Editing an antibody Fv against a DUF1214 domain-containing protein

The target is a DUF1214 domain-containing protein from Actinomycetes.

Target sequence (residues cited without a prefix): MAYSQIYINPATEAVYPVCETDHLGRSLTGAHNYSITFAPDDLPPAEHFWSLTMYHRRGLLCDNVIGRHAITDRTPGLEVNDDGTLALLLQHARPSSAANWLPCPPGEFRVMLRLYGPRDLSWSPPAIVRVG

Starting Fv (heavy chain H: and light chain L:, each numbered sequentially): VH: DVQLQESGPSLVKPSQTLSLTCSVTGDSIIDNSWSWIRKFPGNRLEYMGYVEFGDETGYNPSLKSRISITRDTSKNQYYLDLNSVTTEDTATYYCANGNLQYWGQGTLVTVSA VL: DIVLTQSPATLSVTPGNSVSLSCRASQSVKIDLHWYQQKSHESPRLLIKFGSQLASGIPSRFSGSGSGTDFTLSINSVETEDFGMYFCQQDKSDIDTFGGGTKLEIK

The predicted pose of the binder on its target:
């Protein structure tokens, strides 16, 4: 797992893990496709909600074809697999189903997972896995 | 829309510290990366450095340890301090977001005795 | 440091004609090369990102090509508002660098 640091903002009670690499330590880049998969019993332990936000390597990007910069546990239309897992797709190319797609730039990127009201500060997110 | 505005002195004496503020509106600075760039007379641009989440920073080696970039998320502002300035630090200073898509208007700072 | 070399330094053109500007990197930046326009007394304006993607609100007469070390900005049918400075910028390395610029001026 390649999250580089965790931030705690006491004013919002949030945890902000930042991930810049895949499960093999390689930089995340829109030249490839990735997924992050949450088991049904291992969703981010947030009392209020969680979000996964896409960043270009140096900052927040404003443009993509569907206008989506983040996915949260309240994002409408997310598809859960038959086994109960939630797989989010981190890629530049549009997937066949865009329901769980969080678009990335064609170059290097990183993501931040925010937990609002974290219940377990020892929890670790699943690795980002390169799938294409 | 994200908007950035530089503020600070337009004249600084040699050996003093140049201190500038960038005020950001239209988005929170807490979860982004924020940059300072300067343009010298003669149209040369120099990337100075950035501050990002967790107050992590990256600085241009040409500025060595003279530079400090900090932020105050409660004010939605970030700052440039450049120590021990000389006349060669005379430039127009810009703040910009991390991917250099949004820029401030720029502020000319003259270093003169 | 990744050095970006722009050529020519100055390009004189009659409006209506087309031009190409070159940016060469001292080592590969893959697609992490971006183009900016800066007119007198204005801030830089992003034109092209990632070598070839037109930025929001930029006229289609601007286009970019290249990857790795050799990049080109093209302006088809130059208009009078296009005169000014053009810079390439890379953010492949931790610290960004800019090219020295190309001045586009009226012939």

All structures and binding outcomes here are computed predictions, not assay measurements.

Variant 1. The edits H:I30T, L:I31F and L:Q53L together rank lower than the starting design, which remains the baseline. Neither design has a reliably predicted position on the target, so contacts cannot explain the difference.

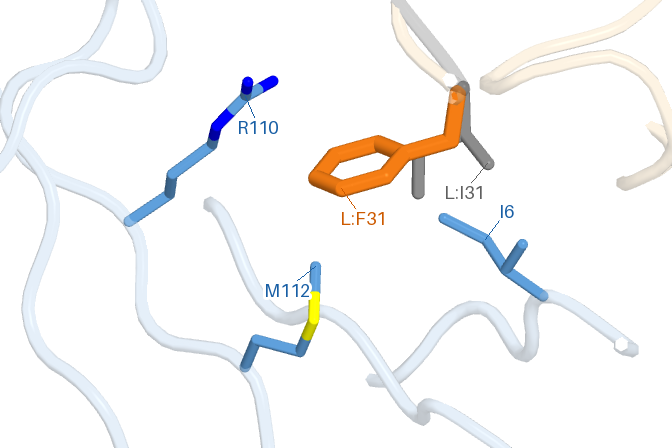
L:I31F near target I6, R110 and M112, with the old binder laid onto the new pose, the old side chain gray, the new one orange and target residues blue. Here and below, any dashes link polar atoms that lie close in one sampled model; the text counts only contacts that most of the models share.

Variant 2. With H:F53Y, H:G98E and L:S56K, the design ranks lower, and the baseline stays. The edits add a hydroxyl and two charged side chains, but the Fv's placement is still too uncertain to say what they meet.

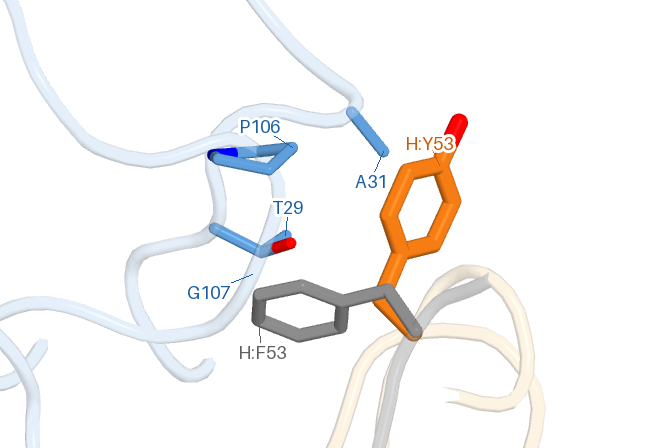
H:F53Y near target T29, A31, P106 and G107, with the old binder laid onto the new pose.

Variant 3. Combining H:N32D, H:G54V and L:I31V ranks far higher and sets a new baseline. The Fv now has a credible placement. In CDR-H1, H:D32 lies against target L60 and hydrogen-bonds to its backbone, a natural role for a short polar side chain. The valines find ring surfaces suited to nonpolar packing: H:V54 in CDR-H2 meets target Y7, and L:V31 in CDR-L1 meets target P106. Because the edits arrive together, none can take the credit alone.

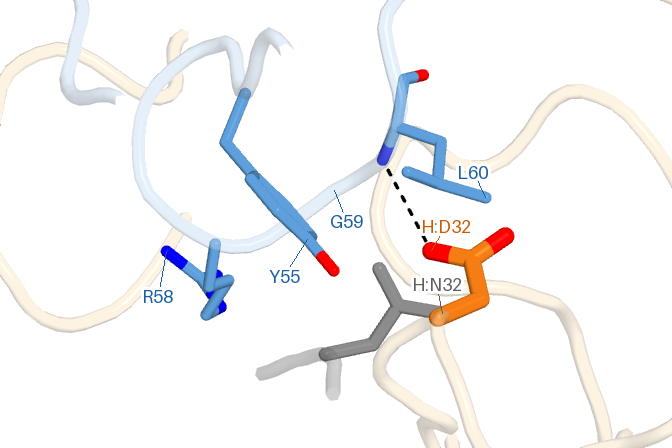
H:N32D with target Y55, R58, G59 and L60.

Variant 4. H:D31E, H:S33G and H:V54P rank higher as a set, and all are carried forward. The longer H:E31 keeps the backbone hydrogen bond to target Y55 and still rests against R114, but gives up the salt bridge to it. H:S33 touched target R58 and bonded to its backbone; glycine makes a backbone-to-backbone bond instead. H:P54 only grazes target Y7 and Y16, whereas valine packed against Y7. Next door, H:F53 trades target Y55 for Y16 and R114. L:Q53 gains a hydrogen bond to target H92, and L:K49 loses its salt bridge to target D63. Glycine and proline may help the heavy-chain loops settle into a better fit, though their effects are not isolated.

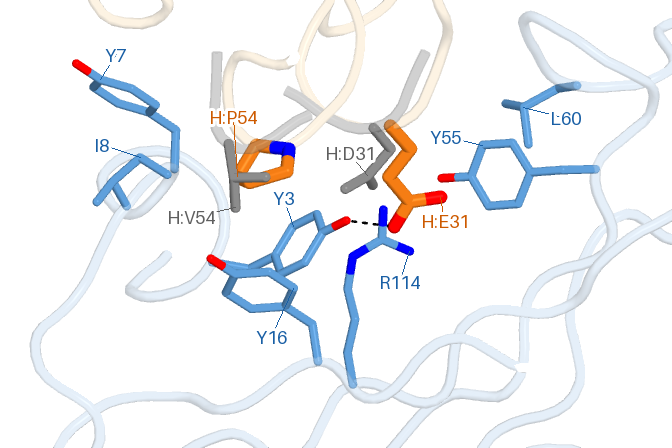
H:D31E and H:V54P with target residues including Y7, Y16, Y55 and R114.

Variant 5. The design carrying H:D32N, H:P54F and H:N99P ranks lower. H:N32 preserves the aspartate's contacts with target L60. H:F54 packs against target Y7 and Y16, while H:F53 moves from Y16 and R114 to Y55 and R110. In CDR-H3, H:N99 hydrogen-bonded to the backbone of target G59 and L60. Proline touches target H56 and G59 but has neither a polar side chain nor a backbone NH. The lost bonds, or the displaced H:F53, plausibly outweigh the new aromatic packing.

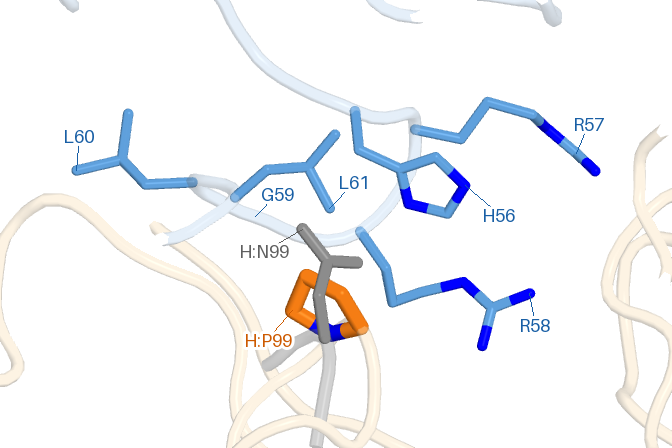
H:N99P beside the target stretch from H56 to L61.

Variant 6. After H:Q101K, H:Y102M and L:F50V, the design ranks far lower and can no longer be placed reliably. In the baseline, the ring of L:F50 in CDR-L2 covers target H56, P105 and P106, a surface that valine is probably too small to span. In CDR-H3, H:Q101 touches target C62, while H:Y102 has no stable contact. Losing the L:F50 ring is a likely cost, but the heavy-chain edits may contribute.

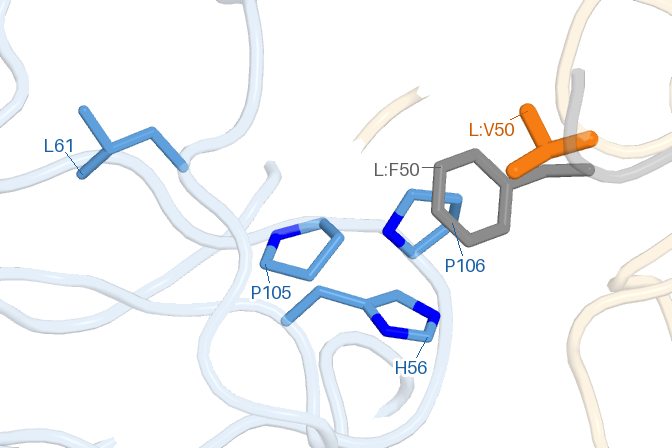
L:F50V with target H56, L61, P105 and P106.

Variant 7. The pair L:L33F and L:G51A ranks higher and joins the baseline. Neither position, in CDR-L1 and CDR-L2 respectively, holds a steady target contact before or after. Their neighbours change instead. L:D32 gains a hydrogen bond to the backbone of target E108, although this brings two negative charges close. L:K49 swaps a bond to the backbone of target D63 for a salt bridge with that residue. The larger side chains may act indirectly, by adjusting how the light-chain loops sit.

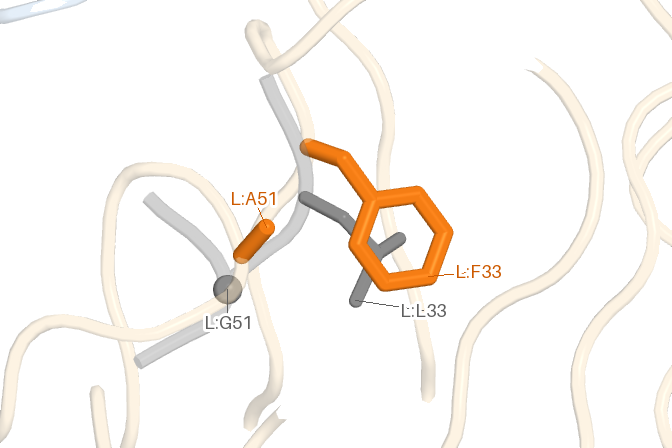
L:L33F and L:G51A, with no target residue close enough to draw.

Variant 8. L:D32E with L:S56D ranks lower. L:E32 retains the bond to the backbone of target E108 and hydrogen-bonds to target H56 rather than packing against it. L:D91 loses its own bond to H56, and L:F50 loses contact with target G107. In CDR-L2, L:S56 only brushed target D63, and aspartate now puts a like charge beside it. That repulsion and the rearrangement around H56 may outweigh gains elsewhere, including a bond from H:N99 to H56.

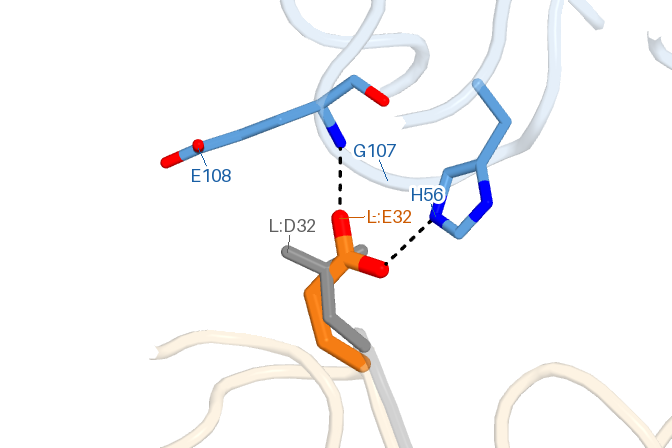
L:D32E with target H56, G107 and E108.

Variant 9. Introducing H:P54Y, L:S56V and L:D91S gives a design that ranks far lower, with no dependable binding mode. H:P54 and L:S56 have little contact to lose. L:D91 in CDR-L3, however, packs against and hydrogen-bonds to target H56, and its backbone bonds to target R57. A shorter, neutral serine may fail to hold H56, and replacing proline with tyrosine could also disturb CDR-H2.

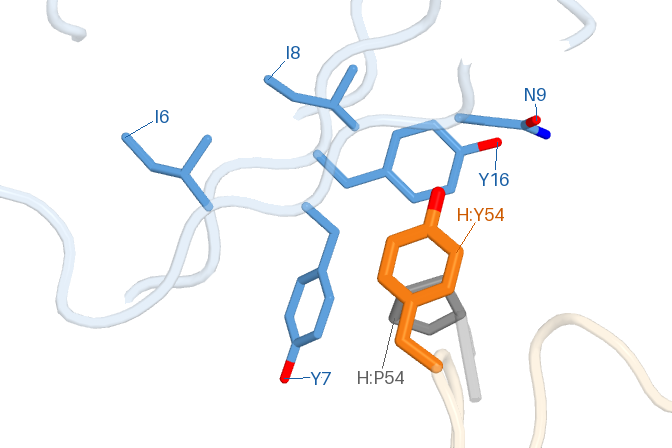
H:P54Y with target I6, Y7, I8, N9 and Y16.

Variant 10. Together, H:G33Q, H:F53W and H:Q101F rank far lower, and the Fv's position becomes uncertain. Each edit enlarges a contacting residue. In the baseline, H:G33 bonds to the backbone of target R58, H:F53 fits against target Y16, M112 and R114, and H:Q101 hydrogen-bonds to target D63. Crowding is a reasonable inference, and a phenylalanine side chain cannot replace the bond to D63.

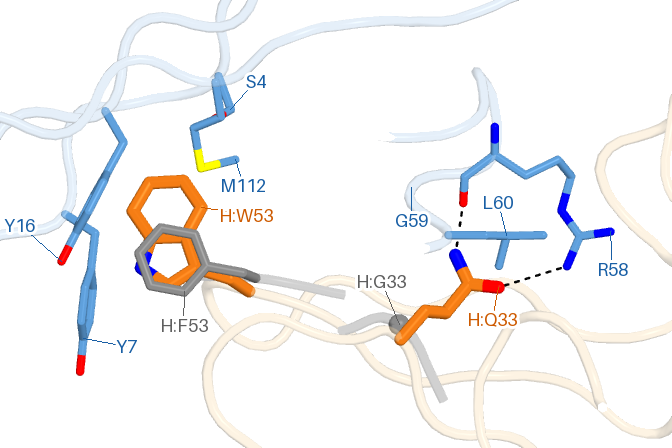
H:F53W and H:G33Q with target residues including Y16, R58, G59 and M112.

Variant 11. With H:N99L and L:D96W, the design ranks lower. Leucine lies against target H56, L60 and C62 but lacks asparagine's bonds to the G59 and L60 backbone. In CDR-L3, tryptophan replaces a salt bridge to target R58 with packing against R58 and L60. The Fv shifts: H:D32 moves from target L60 to L61, H:G33 loses its bond to R58, and H:E31 gains a salt bridge to R114. Nonpolar contact seems a poor substitute for the polar bonds that align this target loop.

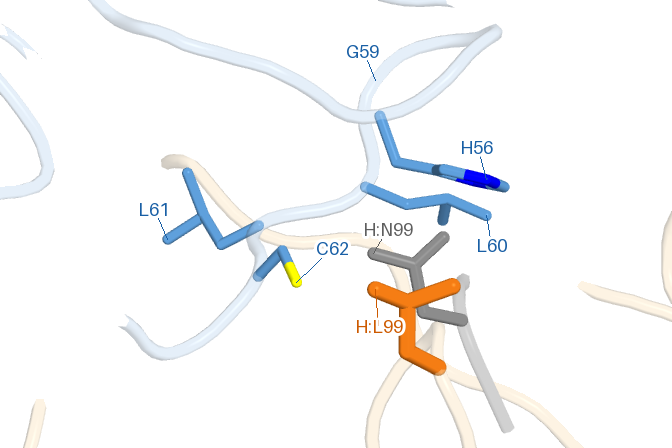
H:N99L with target H56, G59, L60, L61 and C62.

Variant 12. The combination of H:D32Y, H:E52D and L:V31I ranks far lower and yields no trustworthy placement. Tyrosine may be too bulky where H:D32 meets the backbone of target L60. Shortening H:E52 in CDR-H2 keeps its charge but may put its salt-bridge partner, target R110, out of reach. Isoleucine adds bulk where L:V31 rests on target P106. These possible costs cannot be separated.

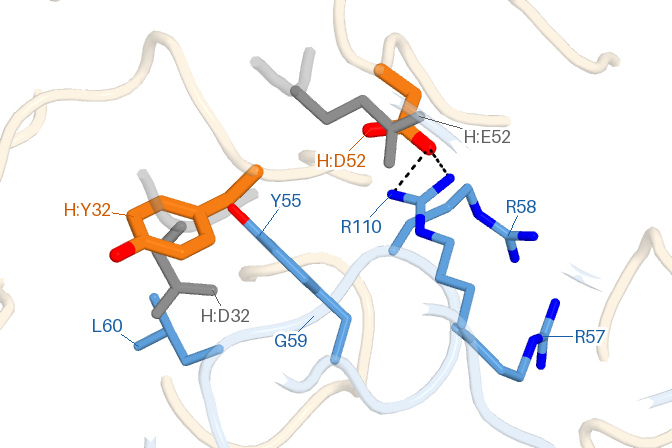
H:D32Y and H:E52D with target residues including Y55, R58, L60 and R110.

Variant 13. H:N99L, this time with L:S56H and L:D94Y, ranks far lower. Leucine again exchanges the backbone bonds for packing against target H56, L60 and C62. Again H:D32 slips to target L61 and H:G33 releases R58, which suggests that the shared edit drives this rearrangement. In CDR-L3, L:Y94 only skims target R58, where the backbone of L:D94 made a hydrogen bond, perhaps adding to the loss. L:H56 makes no lasting contact, where serine grazed target D63.

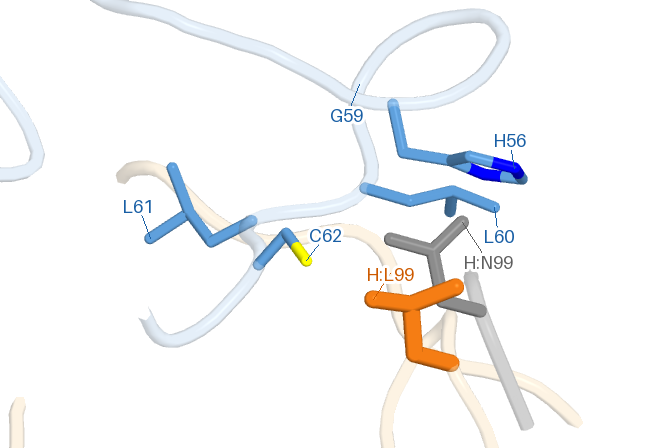
H:N99L in this variant, beside target H56 and G59 to C62.

Variant 14. A design with H:D32R, L:S56W and L:S93D ranks far lower, and its docking is unresolved. A long, positive arginine probably cannot reproduce the fit of H:D32 at target L60. Tryptophan adds bulk near target D63, and L:S93D puts a charge on a CDR-L3 residue whose backbone bonded to target R57. Any of these could contribute.

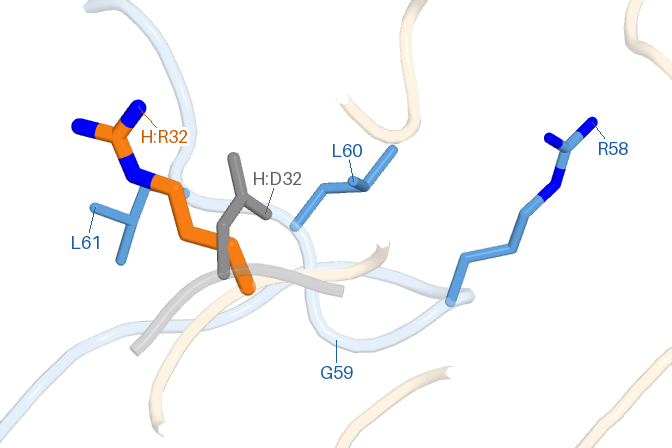
H:D32R with target R58, G59, L60 and L61.

The best design overall is variant 7, which ranks far higher than the start and has a confidently predicted interface. Relative to the start, it carries H:D31E, H:N32D, H:S33G, H:G54P, L:I31V, L:L33F and L:G51A.

Final Fv: VH: DVQLQESGPSLVKPSQTLSLTCSVTGDSIIEDGWSWIRKFPGNRLEYMGYVEFPDETGYNPSLKSRISITRDTSKNQYYLDLNSVTTEDTATYYCANGNLQYWGQGTLVTVSA VL: DIVLTQSPATLSVTPGNSVSLSCRASQSVKVDFHWYQQKSHESPRLLIKFASQLASGIPSRFSGSGSGTDFTLSINSVETEDFGMYFCQQDKSDIDTFGGGTKLEIK

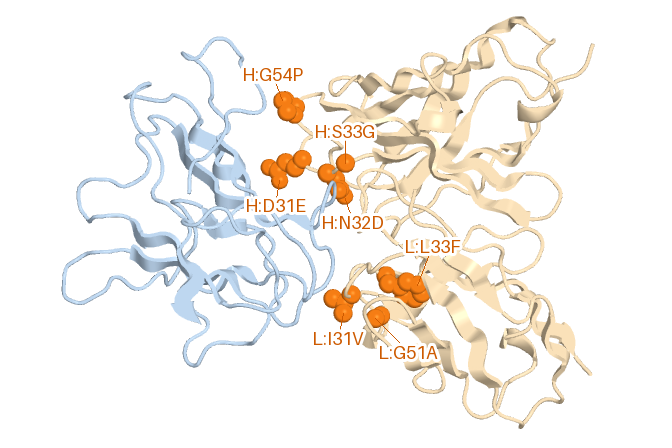
The whole final complex, with the target pale blue, the binder pale orange and side chains that differ from the start as orange spheres.

Against this target, the predictions favor a binder that hydrogen-bonds along the stretch from Y55 to L60. Short polar side chains at H:32 and H:99 meet its backbone, glycine suits H:33, and the backbones of H:E31, L:S93 and L:D94 add further bonds. Aspartates at L:32 and L:91 engage target H56, while L:D96, H:Y47 and H:Y50 surround target R58.

Around that stretch, the predictions favor phenylalanine at H:53 against target Y16, M112 and R114, and phenylalanine at L:50 with valine at L:31 around target P106. Complementary charges pair H:E52 with R110, L:K49 with D63 and L:K92 with E108. H:P54, L:F33 and L:A51 may support the loops without steady target contact.

Since every variant combines edits, the cautions are inferences too. The predictions disfavor bulky replacements at H:32 and H:33, nonpolar residues at H:99, smaller side chains at L:50 or L:91, and a negative charge at L:56 beside target D63.